User: The target is a serine/threonine protein kinase from Mycobacteriaceae.

Target sequence: MALPGAAATPPTVPTDSQGYVESPARCGPGQSAVVLGRTALSLVAICGDGRGHYEYRGIRLSDRAVLVLPARKMANGCFGASSDAVDYTVSERKLLLSTGLRVLRDETMTEFLDYRVAAPVTKLSADDHVR

Starting minibinder: MPPPSRLEAKLAEFYREFQRLARAGLRPDPLVAAFVAHNIVHLIEKEPYVDTGRLRRRMRLALGALREILRQIDDPGVRRRIREAIRALERVLA

Folding the sequences together gives this model.
């Protein structure tokens, strides 16, 4: 139940450098989390090996079905993955499921963690955020 | 009879949905278009296919659709991805 007067409070799955801690969406050995996302229906991770290879790991929250696919970095820092029938597009705002150009499902990100933009504490983050 | 390659199947899906959007006066979602374009390049470069007349016809149709979508998209990163797919198809069809 939502609490009265509160903004959406994100009770999150615990995370670390490999992403979700106690989840099938956790990144595998030799990988680290690049992007984590949660929608009302899904939990997703983009995992990378530091050499330009990426993996999509998705969980459907209703039944905990797991999908693991090769992923690709796309324009504007978004990621895509493809199964035989469905393409998955991960962005800061959305998880899109599509076939061809038809959007099958448009899921709004309620949580989004981008490990690429988290700067070390010793680096003043404002320097790179002029625009 | 072997099934169509993933490339052939994806080109057919892409063109059919392009026609559906065009007839409805709708534009594709830019991020979906970028990923479709990116996936076309991947399938050409990384997965096997048989170069048949049917595949080439689907490539020519997809090429025309990508050129039209490019005219509709303003985002430079999305446009760049679409141009990459156009160039990949042009190289095969040359």
């Amino acid at each position: 139940m939502a609490l009265p007067g509160a903004a959406a409070t994100p009770p999150t799955v615990p995370t670390d450098s490999q992403g979700y801690v106690e989840s099938p969406a956790r990144c595998g050995p030799g990988q680290s989390a690049v992007v984590l996302g949660r929608t009302a229906l899904s939990l997703v991770a983009i995992c990378g090996d530091g050499r330009g290879h990426y993996e999509y790991r998705g969980i459907r929250l209703s039944d905990r079905a797991v999908l693991v696919l090769p992923a690709r970095k796309m324009a504007n820092g978004c990621f895509g993955a493809s199964s035989d029938a469905v393409d998955y597009t991960v962005s800061e705002r959305k998880l899109l499921l599509s076939t061809g150009l038809r959007v099958l499902r448009d899921e709004t990100m309620t949580e989004f963690l981008d490990y690429r933009v988290a700067a070390p504490v010793t680096k003043l983050s404002a320097d790179d955020h002029v625009r | 009879m072997p099934p169509p390659s993933r490339l052939e199947a994806k080109l057919a899906e892409f063109y059919r949905e392009f026609q559906r959007l065009a007839r409805a006066g709708l534009r594709p979602d830019p991020l979906v278009a970028a990923f479709v374009a990116h996936n076309i390049v991947h399938l050409i470069e990384k997965e096997p296919y048989v170069d048949t007349g049917r595949l080439r016809r689907r490539m020519r149709l997809a090429l025309g659709a990508l050129r039209e979508i490019l005219r509709q998209i303003d985002d430079p990163g999305v446009r760049r991805r679409i141009r990459e797919a156009i160039r990949a198809l042009e190289r095969v069809l040359a």

All structures and binding effects here are computed, not measured.

Are the binder edits R6N and A33Y predicted to strengthen or weaken the complex?

Expert: They weaken it. In the starting design, our first reference, Arg6 and Ala33 only graze the target's Ser82 and Leu101, respectively. The mutant cannot be placed reliably, so contacts offer no explanation.

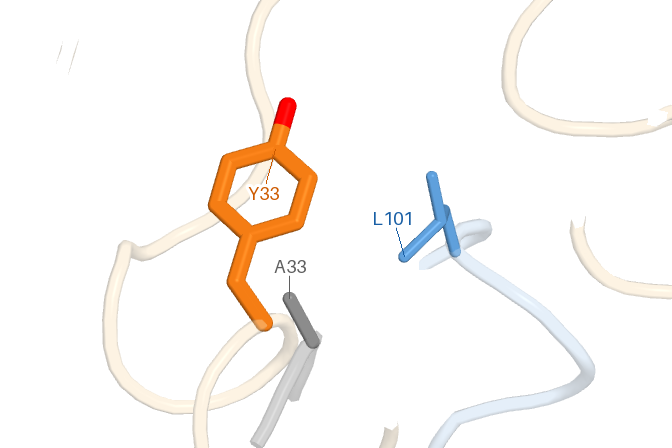
A33Y beside target Leu101, with the old side chain gray, the new one orange and target residues blue. Here and below, any dashes link polar atoms that lie close in one sampled model; some don't hold up in repeat predictions, and the text doesn't count them.

User: For predicted binding, is A9R an upgrade or a downgrade?

Expert: A large upgrade. Ala9, in the binder's first helix, has no lasting contact, whereas Arg9 forms a salt bridge with target Asp84. Binder Lys10 also gains a hydrogen bond to the target's Ser83 backbone. A long, positive side chain appears to suit this acidic loop. This mutant becomes the reference.

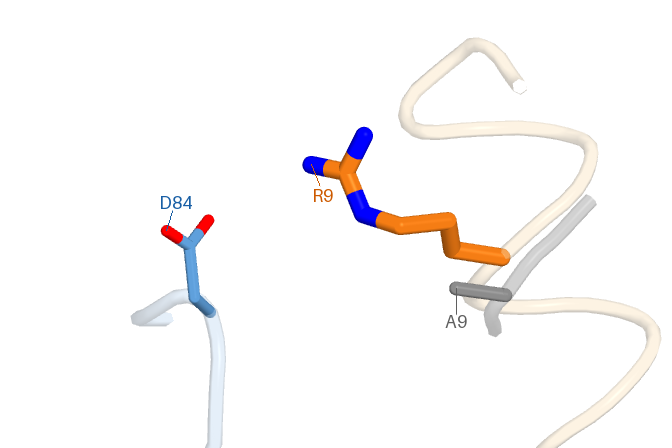
A9R with target Asp84.

User: Do E17H and R80M improve predicted binding?

Expert: No, they make it much worse. In helix 1, His17 hydrogen-bonds to the target's Thr99 backbone but gives up Glu17's salt bridge to target Arg102. In helix 4, Met80 loses a faint contact with target Ala75. The missing charge pair is a plausible cause, though neither edit is isolated.

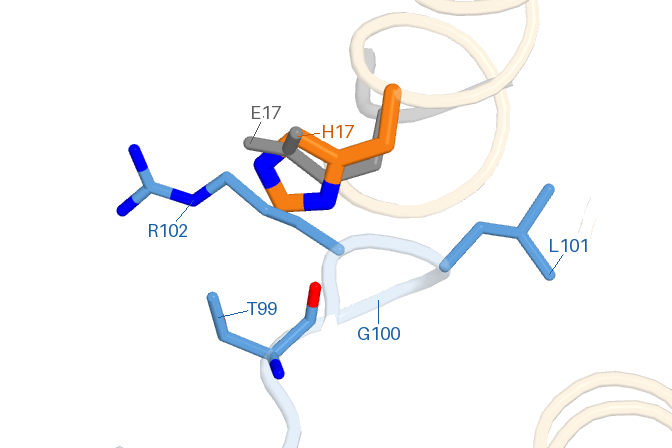
E17H with target Thr99, Gly100, Leu101 and Arg102.

User: Do E17D and F35I strengthen or weaken the modelled complex?

Expert: They weaken it greatly. Asp17 stays negative but loses the bridge to target Arg102, probably for lack of reach. In helix 2, Phe35 covers the target's Arg72, Met74, Gly80 through Ser82 and Asp87, while the smaller Ile35 meets only Met74 and Thr89. Either loss could matter.

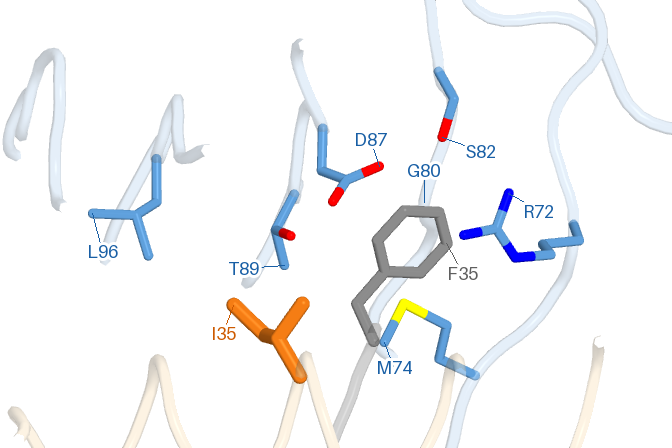
F35I with target residues including Arg72, Met74, Asp87 and Thr89.

User: Is D29W a predicted upgrade or downgrade?

Expert: A large downgrade. In the binder's loop, Trp29 rests against target Leu96 and Val103, which Asp29 only skims. However, binder Arg6 and Glu17 lose their salt bridges to target Asp84 and Arg102, and Lys10 loses its bond to target Ser83. The bulky ring may shift helix 1 away from those partners.

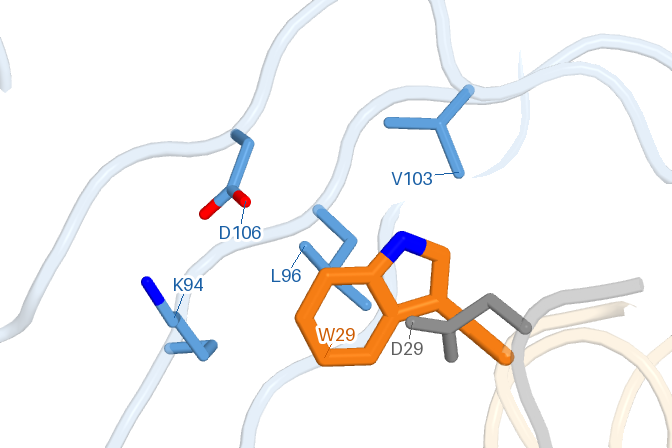
D29W with target Lys94, Leu96, Val103 and Asp106.

User: Are F18M and H42W expected to improve binding?

Expert: No, they make it much worse. Met18 in helix 1 still touches target Leu101, and Trp42 in helix 2 still lies against target Arg72. Elsewhere, binder Arg6, Lys10 and Val32 lose contacts with target Asp84, Ser83 and Leu96, respectively, suggesting a change in how the binder sits.

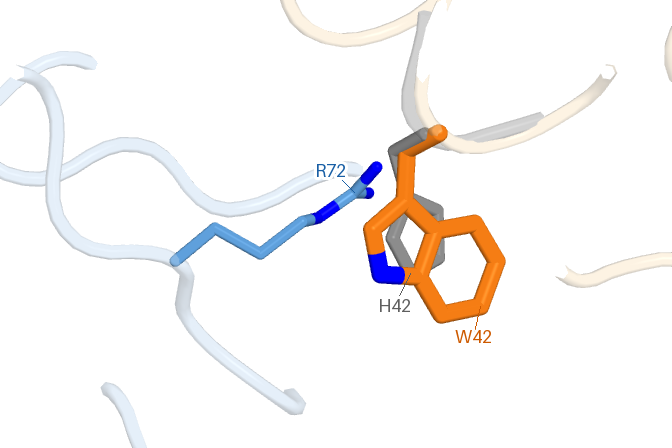
H42W with target Arg72.

User: Do K10R and E13R strengthen or weaken the predicted complex?

Expert: They do neither. Arg10 preserves lysine's salt bridge to target Asp87. Nearby in helix 1, Arg13 keeps a hydrogen bond to target Thr99 and trades a backbone bond at Gly100 for one at Asp84. Binder Arg6 loses its salt bridge, and gains and losses seem to balance.

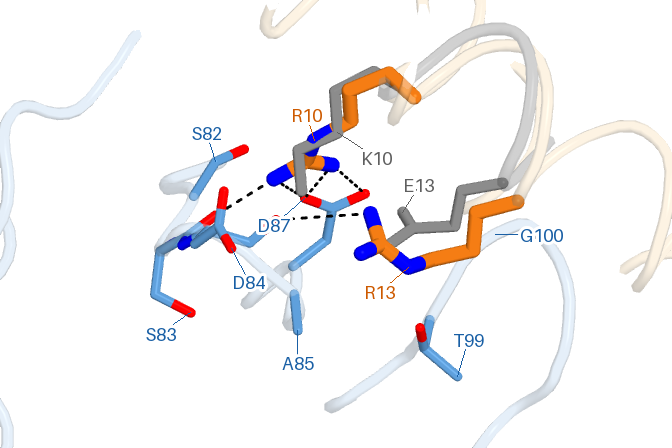
K10R and E13R with target residues including Asp84, Asp87, Thr99 and Gly100.

User: For computed binding, is R6V with D29F an upgrade or a downgrade?

Expert: Neither; a sideways move. Val6 cannot keep arginine's salt bridge to target Asp84. Meanwhile, Phe29 settles against target Leu96 and binder Leu31 reaches target Thr89, exchanging a charged contact for nonpolar ones.

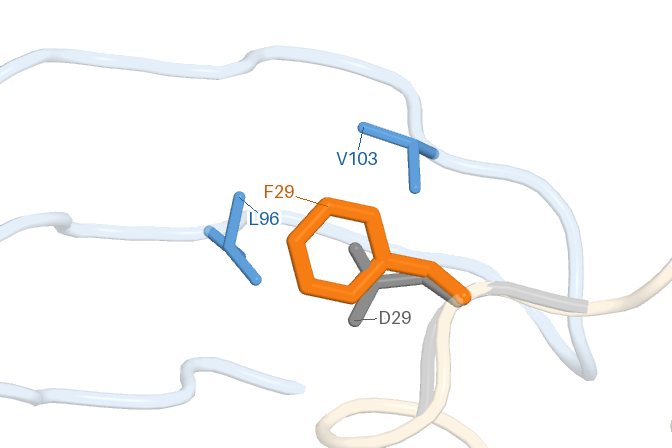
D29F near target Leu96 and Val103, with the old binder overlaid on the new pose.

User: Does D29F alone improve predicted binding?

Expert: No, it makes it worse. Phe29 contacts target Lys94, Leu96 and Val103, but binder Glu17 loses its bridge to target Arg102, as it does with Trp29. Aromatic bulk here may disturb other contacts. R6V apparently offsets the cost in the previous mutant, though how is unclear.

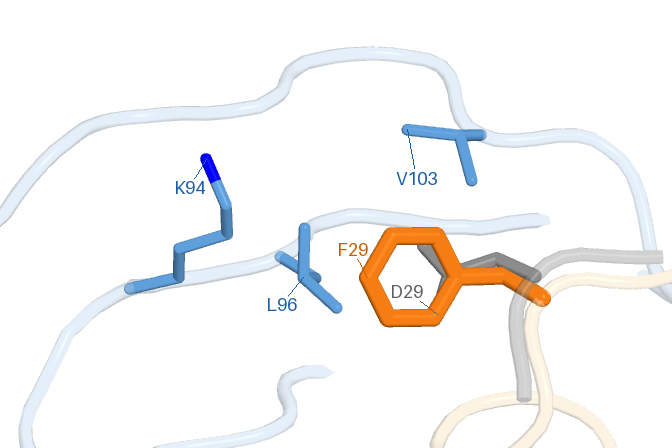
D29F with target Lys94, Leu96 and Val103.

User: Do E13N and A34F strengthen or weaken the modelled complex?

Expert: They do neither. Asn13 retains the hydrogen bond to target Thr99 but drops the one to Gly100. Phe34, in helix 2, spreads over target Met74, Ala75 and Asn76, while binder Phe35 and His38 lose touch with target Arg72, perhaps cancelling the gain.

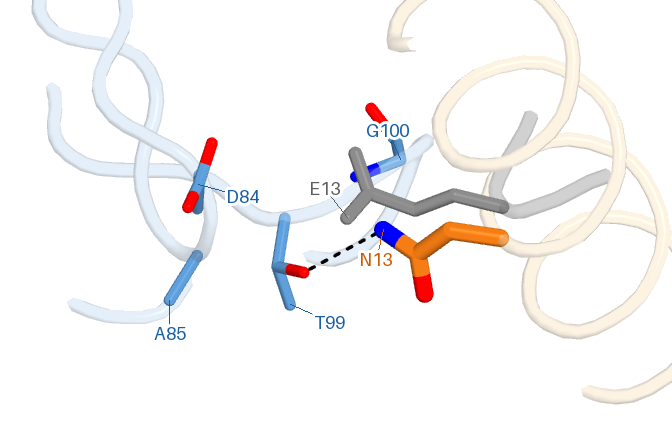
E13N with target Asp84, Ala85, Thr99 and Gly100.

User: Is E13R with F35N a predicted upgrade or downgrade?

Expert: A large upgrade. Asn35 replaces the phenyl ring's broad contact with hydrogen bonds to the target's Arg72, Thr89 and Tyr88 backbone, while still touching Met74. Arg13 turns from target Thr99 and Gly100 toward Ala85 and the Asp84 backbone. Binder Asn39 and Asp75 gain hydrogen bonds to target Ser82 and Asn76.

A small amide seems well suited to these partly polar strands. E13R is neutral alongside K10R, which points toward Asn35 without isolating it. Both edits join A9R in the reference.

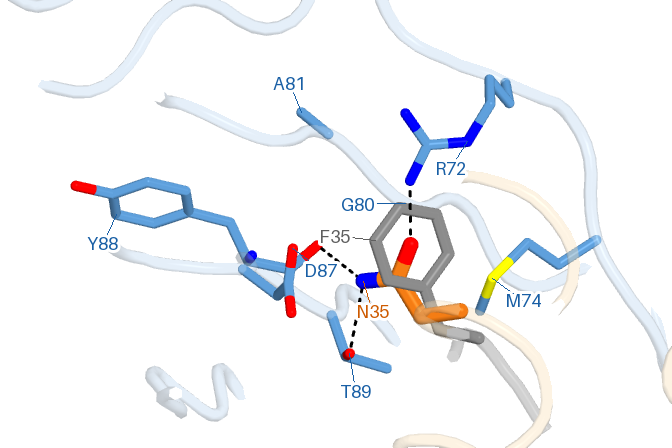
F35N with target residues including Arg72, Met74, Tyr88 and Thr89.

User: Do F18H and R81V improve computed binding?

Expert: Yes. Binder position 18 only brushes target Leu101 either way. In helix 4, Val81 nestles against target Met74, Ala75 and Asn76, a stretch Arg81 hardly engages. A compact, nonpolar side chain may fit better there, though the edits are not separated. Both enter the reference.

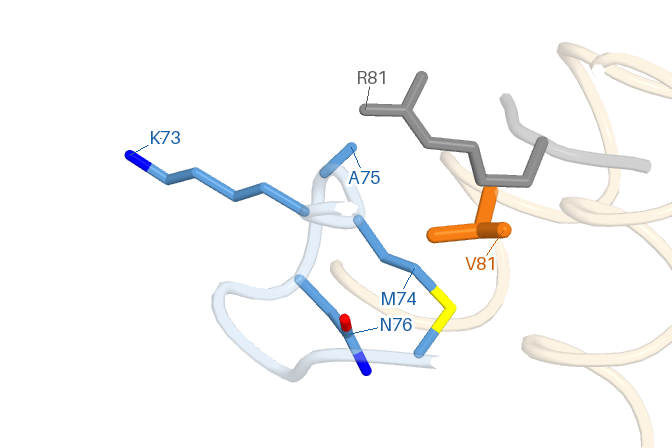
R81V with target Lys73, Met74, Ala75 and Asn76.

User: Do K10E and V36T strengthen or weaken the predicted complex?

Expert: They do neither. Glu10 puts a negative charge beside target Asp87 in place of a salt bridge, and binder Arg9 loses its bridge to target Asp84. In helix 2, Thr36 adds a hydrogen bond to the target's Gly100 backbone, which may compensate.

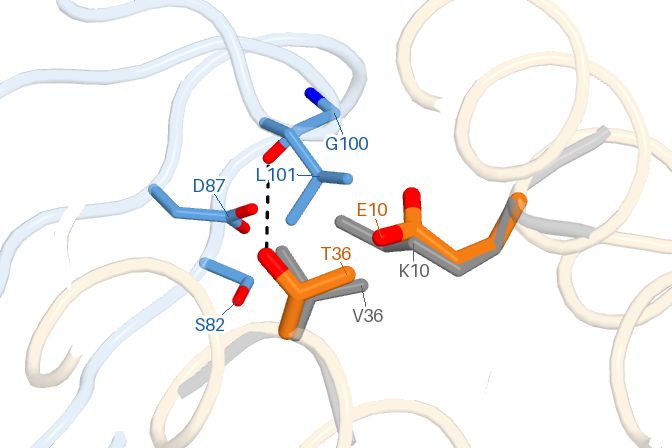
V36T and K10E with target Ser82, Asp87, Gly100 and Leu101.

User: For modelled binding, is H38V with R80W an upgrade or a downgrade?

Expert: Neither; it comes out about level. Val38, in helix 2, loses histidine's hydrogen bonds to target Arg72 and the Lys73 backbone but stays against Arg72 and Met74. Trp80 gives up contact with target Ala75. These lost interactions appear dispensable here.

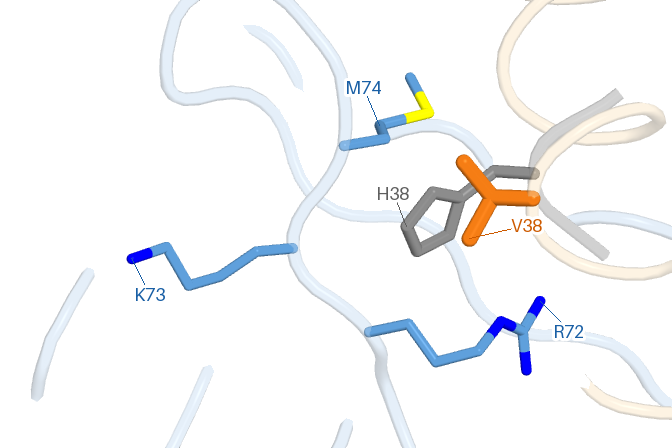
H38V with target Arg72, Lys73 and Met74.

User: Are N35Q and V81E expected to improve binding?

Expert: No, they make it worse. Gln35 keeps the bond to the target's Tyr88 backbone but swaps Arg72 and Thr89 for Ala81 and Ser82. Glu81 bonds to the target's Ala75 backbone and leaves Asn76. Glutamine's extra carbon may misplace the amide, although Glu81 could contribute.

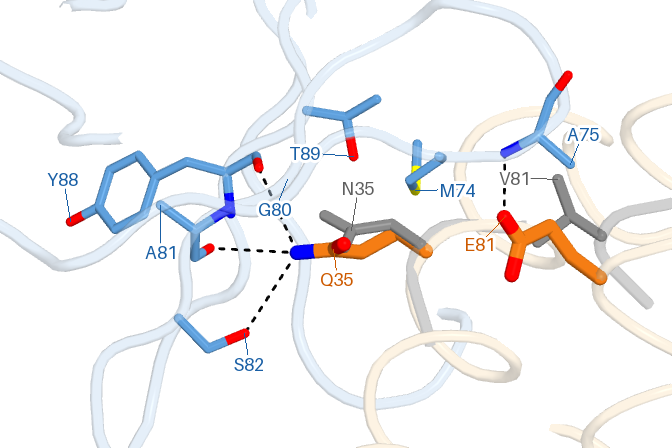
N35Q and V81E with target residues including Ala75, Ser82, Tyr88 and Thr89.

User: Do L31E and V36L strengthen or weaken the computed complex?

Expert: They weaken it. In helix 2, Glu31 abandons leucine's contact with target Leu96 for Cys78 and a hydrogen bond to Asn76. Leu36 reaches target Leu101, while binder Glu17 loses touch with it. Lost hydrophobic contact or crowding could be responsible.

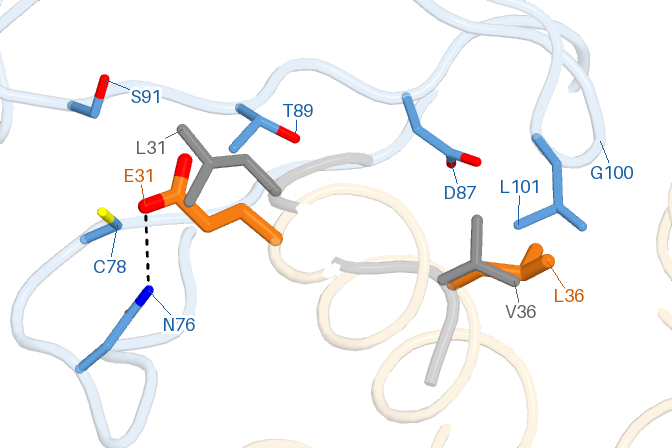
L31E and V36L with target residues including Asn76, Cys78 and Leu101.

User: Is K10Y with V81E a predicted upgrade or downgrade?

Expert: Neither; a sideways move. Tyr10 replaces the salt bridge to target Asp87 with a hydrogen bond and close contact. Glu81 bonds to the target's Ala75 backbone but leaves Met74 and Asn76. Its tolerance here suggests that Gln35 is the costlier half of the earlier pair.

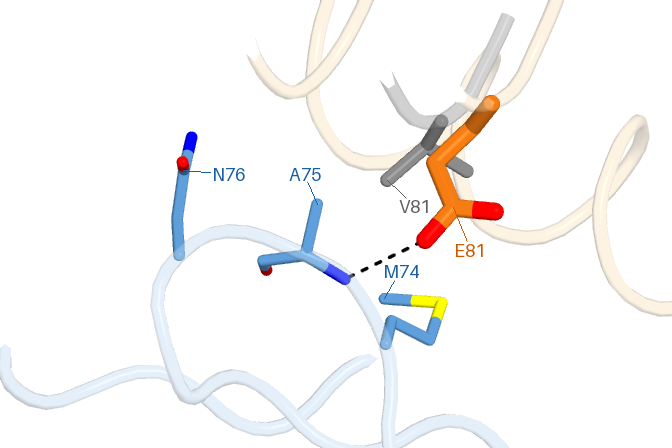
V81E with target Met74, Ala75 and Asn76.

User: Do H38D and G77D improve modelled binding?

Expert: No, they are roughly neutral. Asp38 exchanges histidine's hydrogen bonds for a salt bridge with target Arg72, and Asp77 in helix 4 meets target Asn76. The cost of drawing charged groups out of water may absorb any benefit.

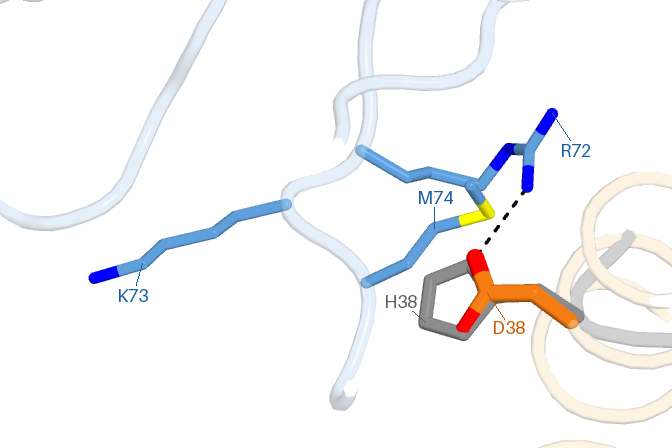
H38D with target Arg72, Lys73 and Met74.

User: Do H42K and E84S strengthen or weaken the predicted complex?

Expert: They weaken it. His42 lies against target Arg72, whereas Lys42 only grazes Pro70, and binder His38 loses its hydrogen bond to that arginine. Ser84, in helix 4, loses a marginal contact with target Ala75. Repulsion between lysine and arginine is plausible, but the edits are not tested apart.

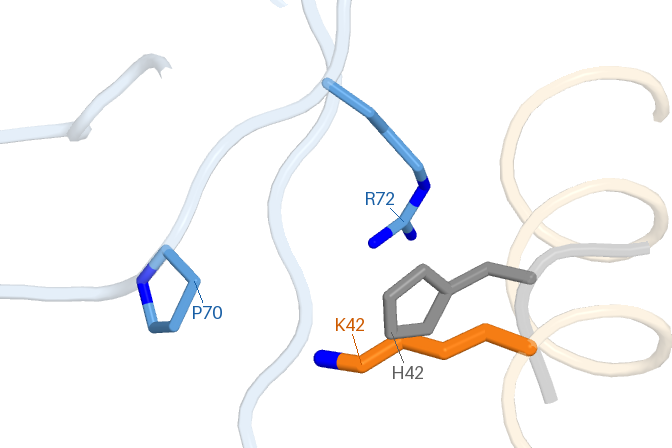
H42K with target Pro70 and Arg72.

User: Which design is best overall?

Expert: The reference carrying A9R, E13R, F18H, F35N and R81V. It is predicted to bind far better than the start, with a confidently modelled interface.

Final sequence: MPPPSRLERKLARFYREHQRLARAGLRPDPLVAANVAHNIVHLIEKEPYVDTGRLRRRMRLALGALREILRQIDDPGVRRVIREAIRALERVLA

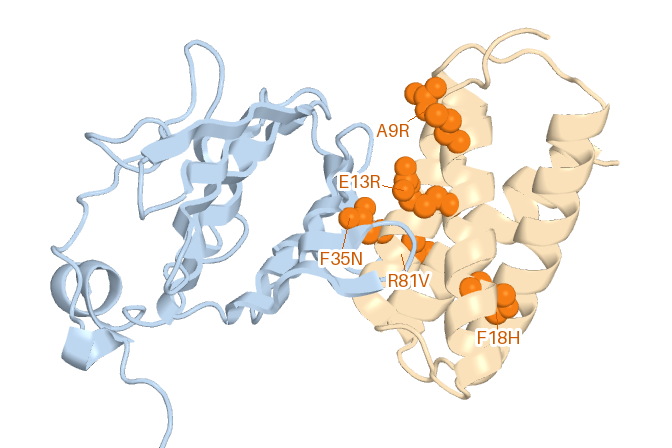
The final complex, with the target pale blue, the binder pale orange and side chains that differ from the start as orange spheres.

User: What does this target want from a binder?

Expert: On helix 1, the predictions favor complementary charges: Arg9 for target Asp84, the one gain traced to a single edit, and Glu17 for target Arg102. Lys10 pairs with target Asp87 but is replaceable in the combinations tried, and Arg13 rests on target Thr99 and Gly100. The binder's nonpolar Phe14, Leu21, Pro28, Leu31 and Val32 cover the target's Leu96 and Leu101 patch.

On helix 2, they favor a short amide, Asn35, bonding to target Arg72, Tyr88 and Thr89, with Asn39 and His42 beside that arginine. Binder position 38 is more permissive. On helix 4, compact Val81 fits target Met74 through Asn76, though glutamate can be tolerated.

They generally disfavor aromatics at binder position 29. With less certainty, because the edits come in pairs, they also disfavor histidine or aspartate at 17, glutamate at 31, isoleucine or glutamine at 35, and tryptophan or lysine at 42.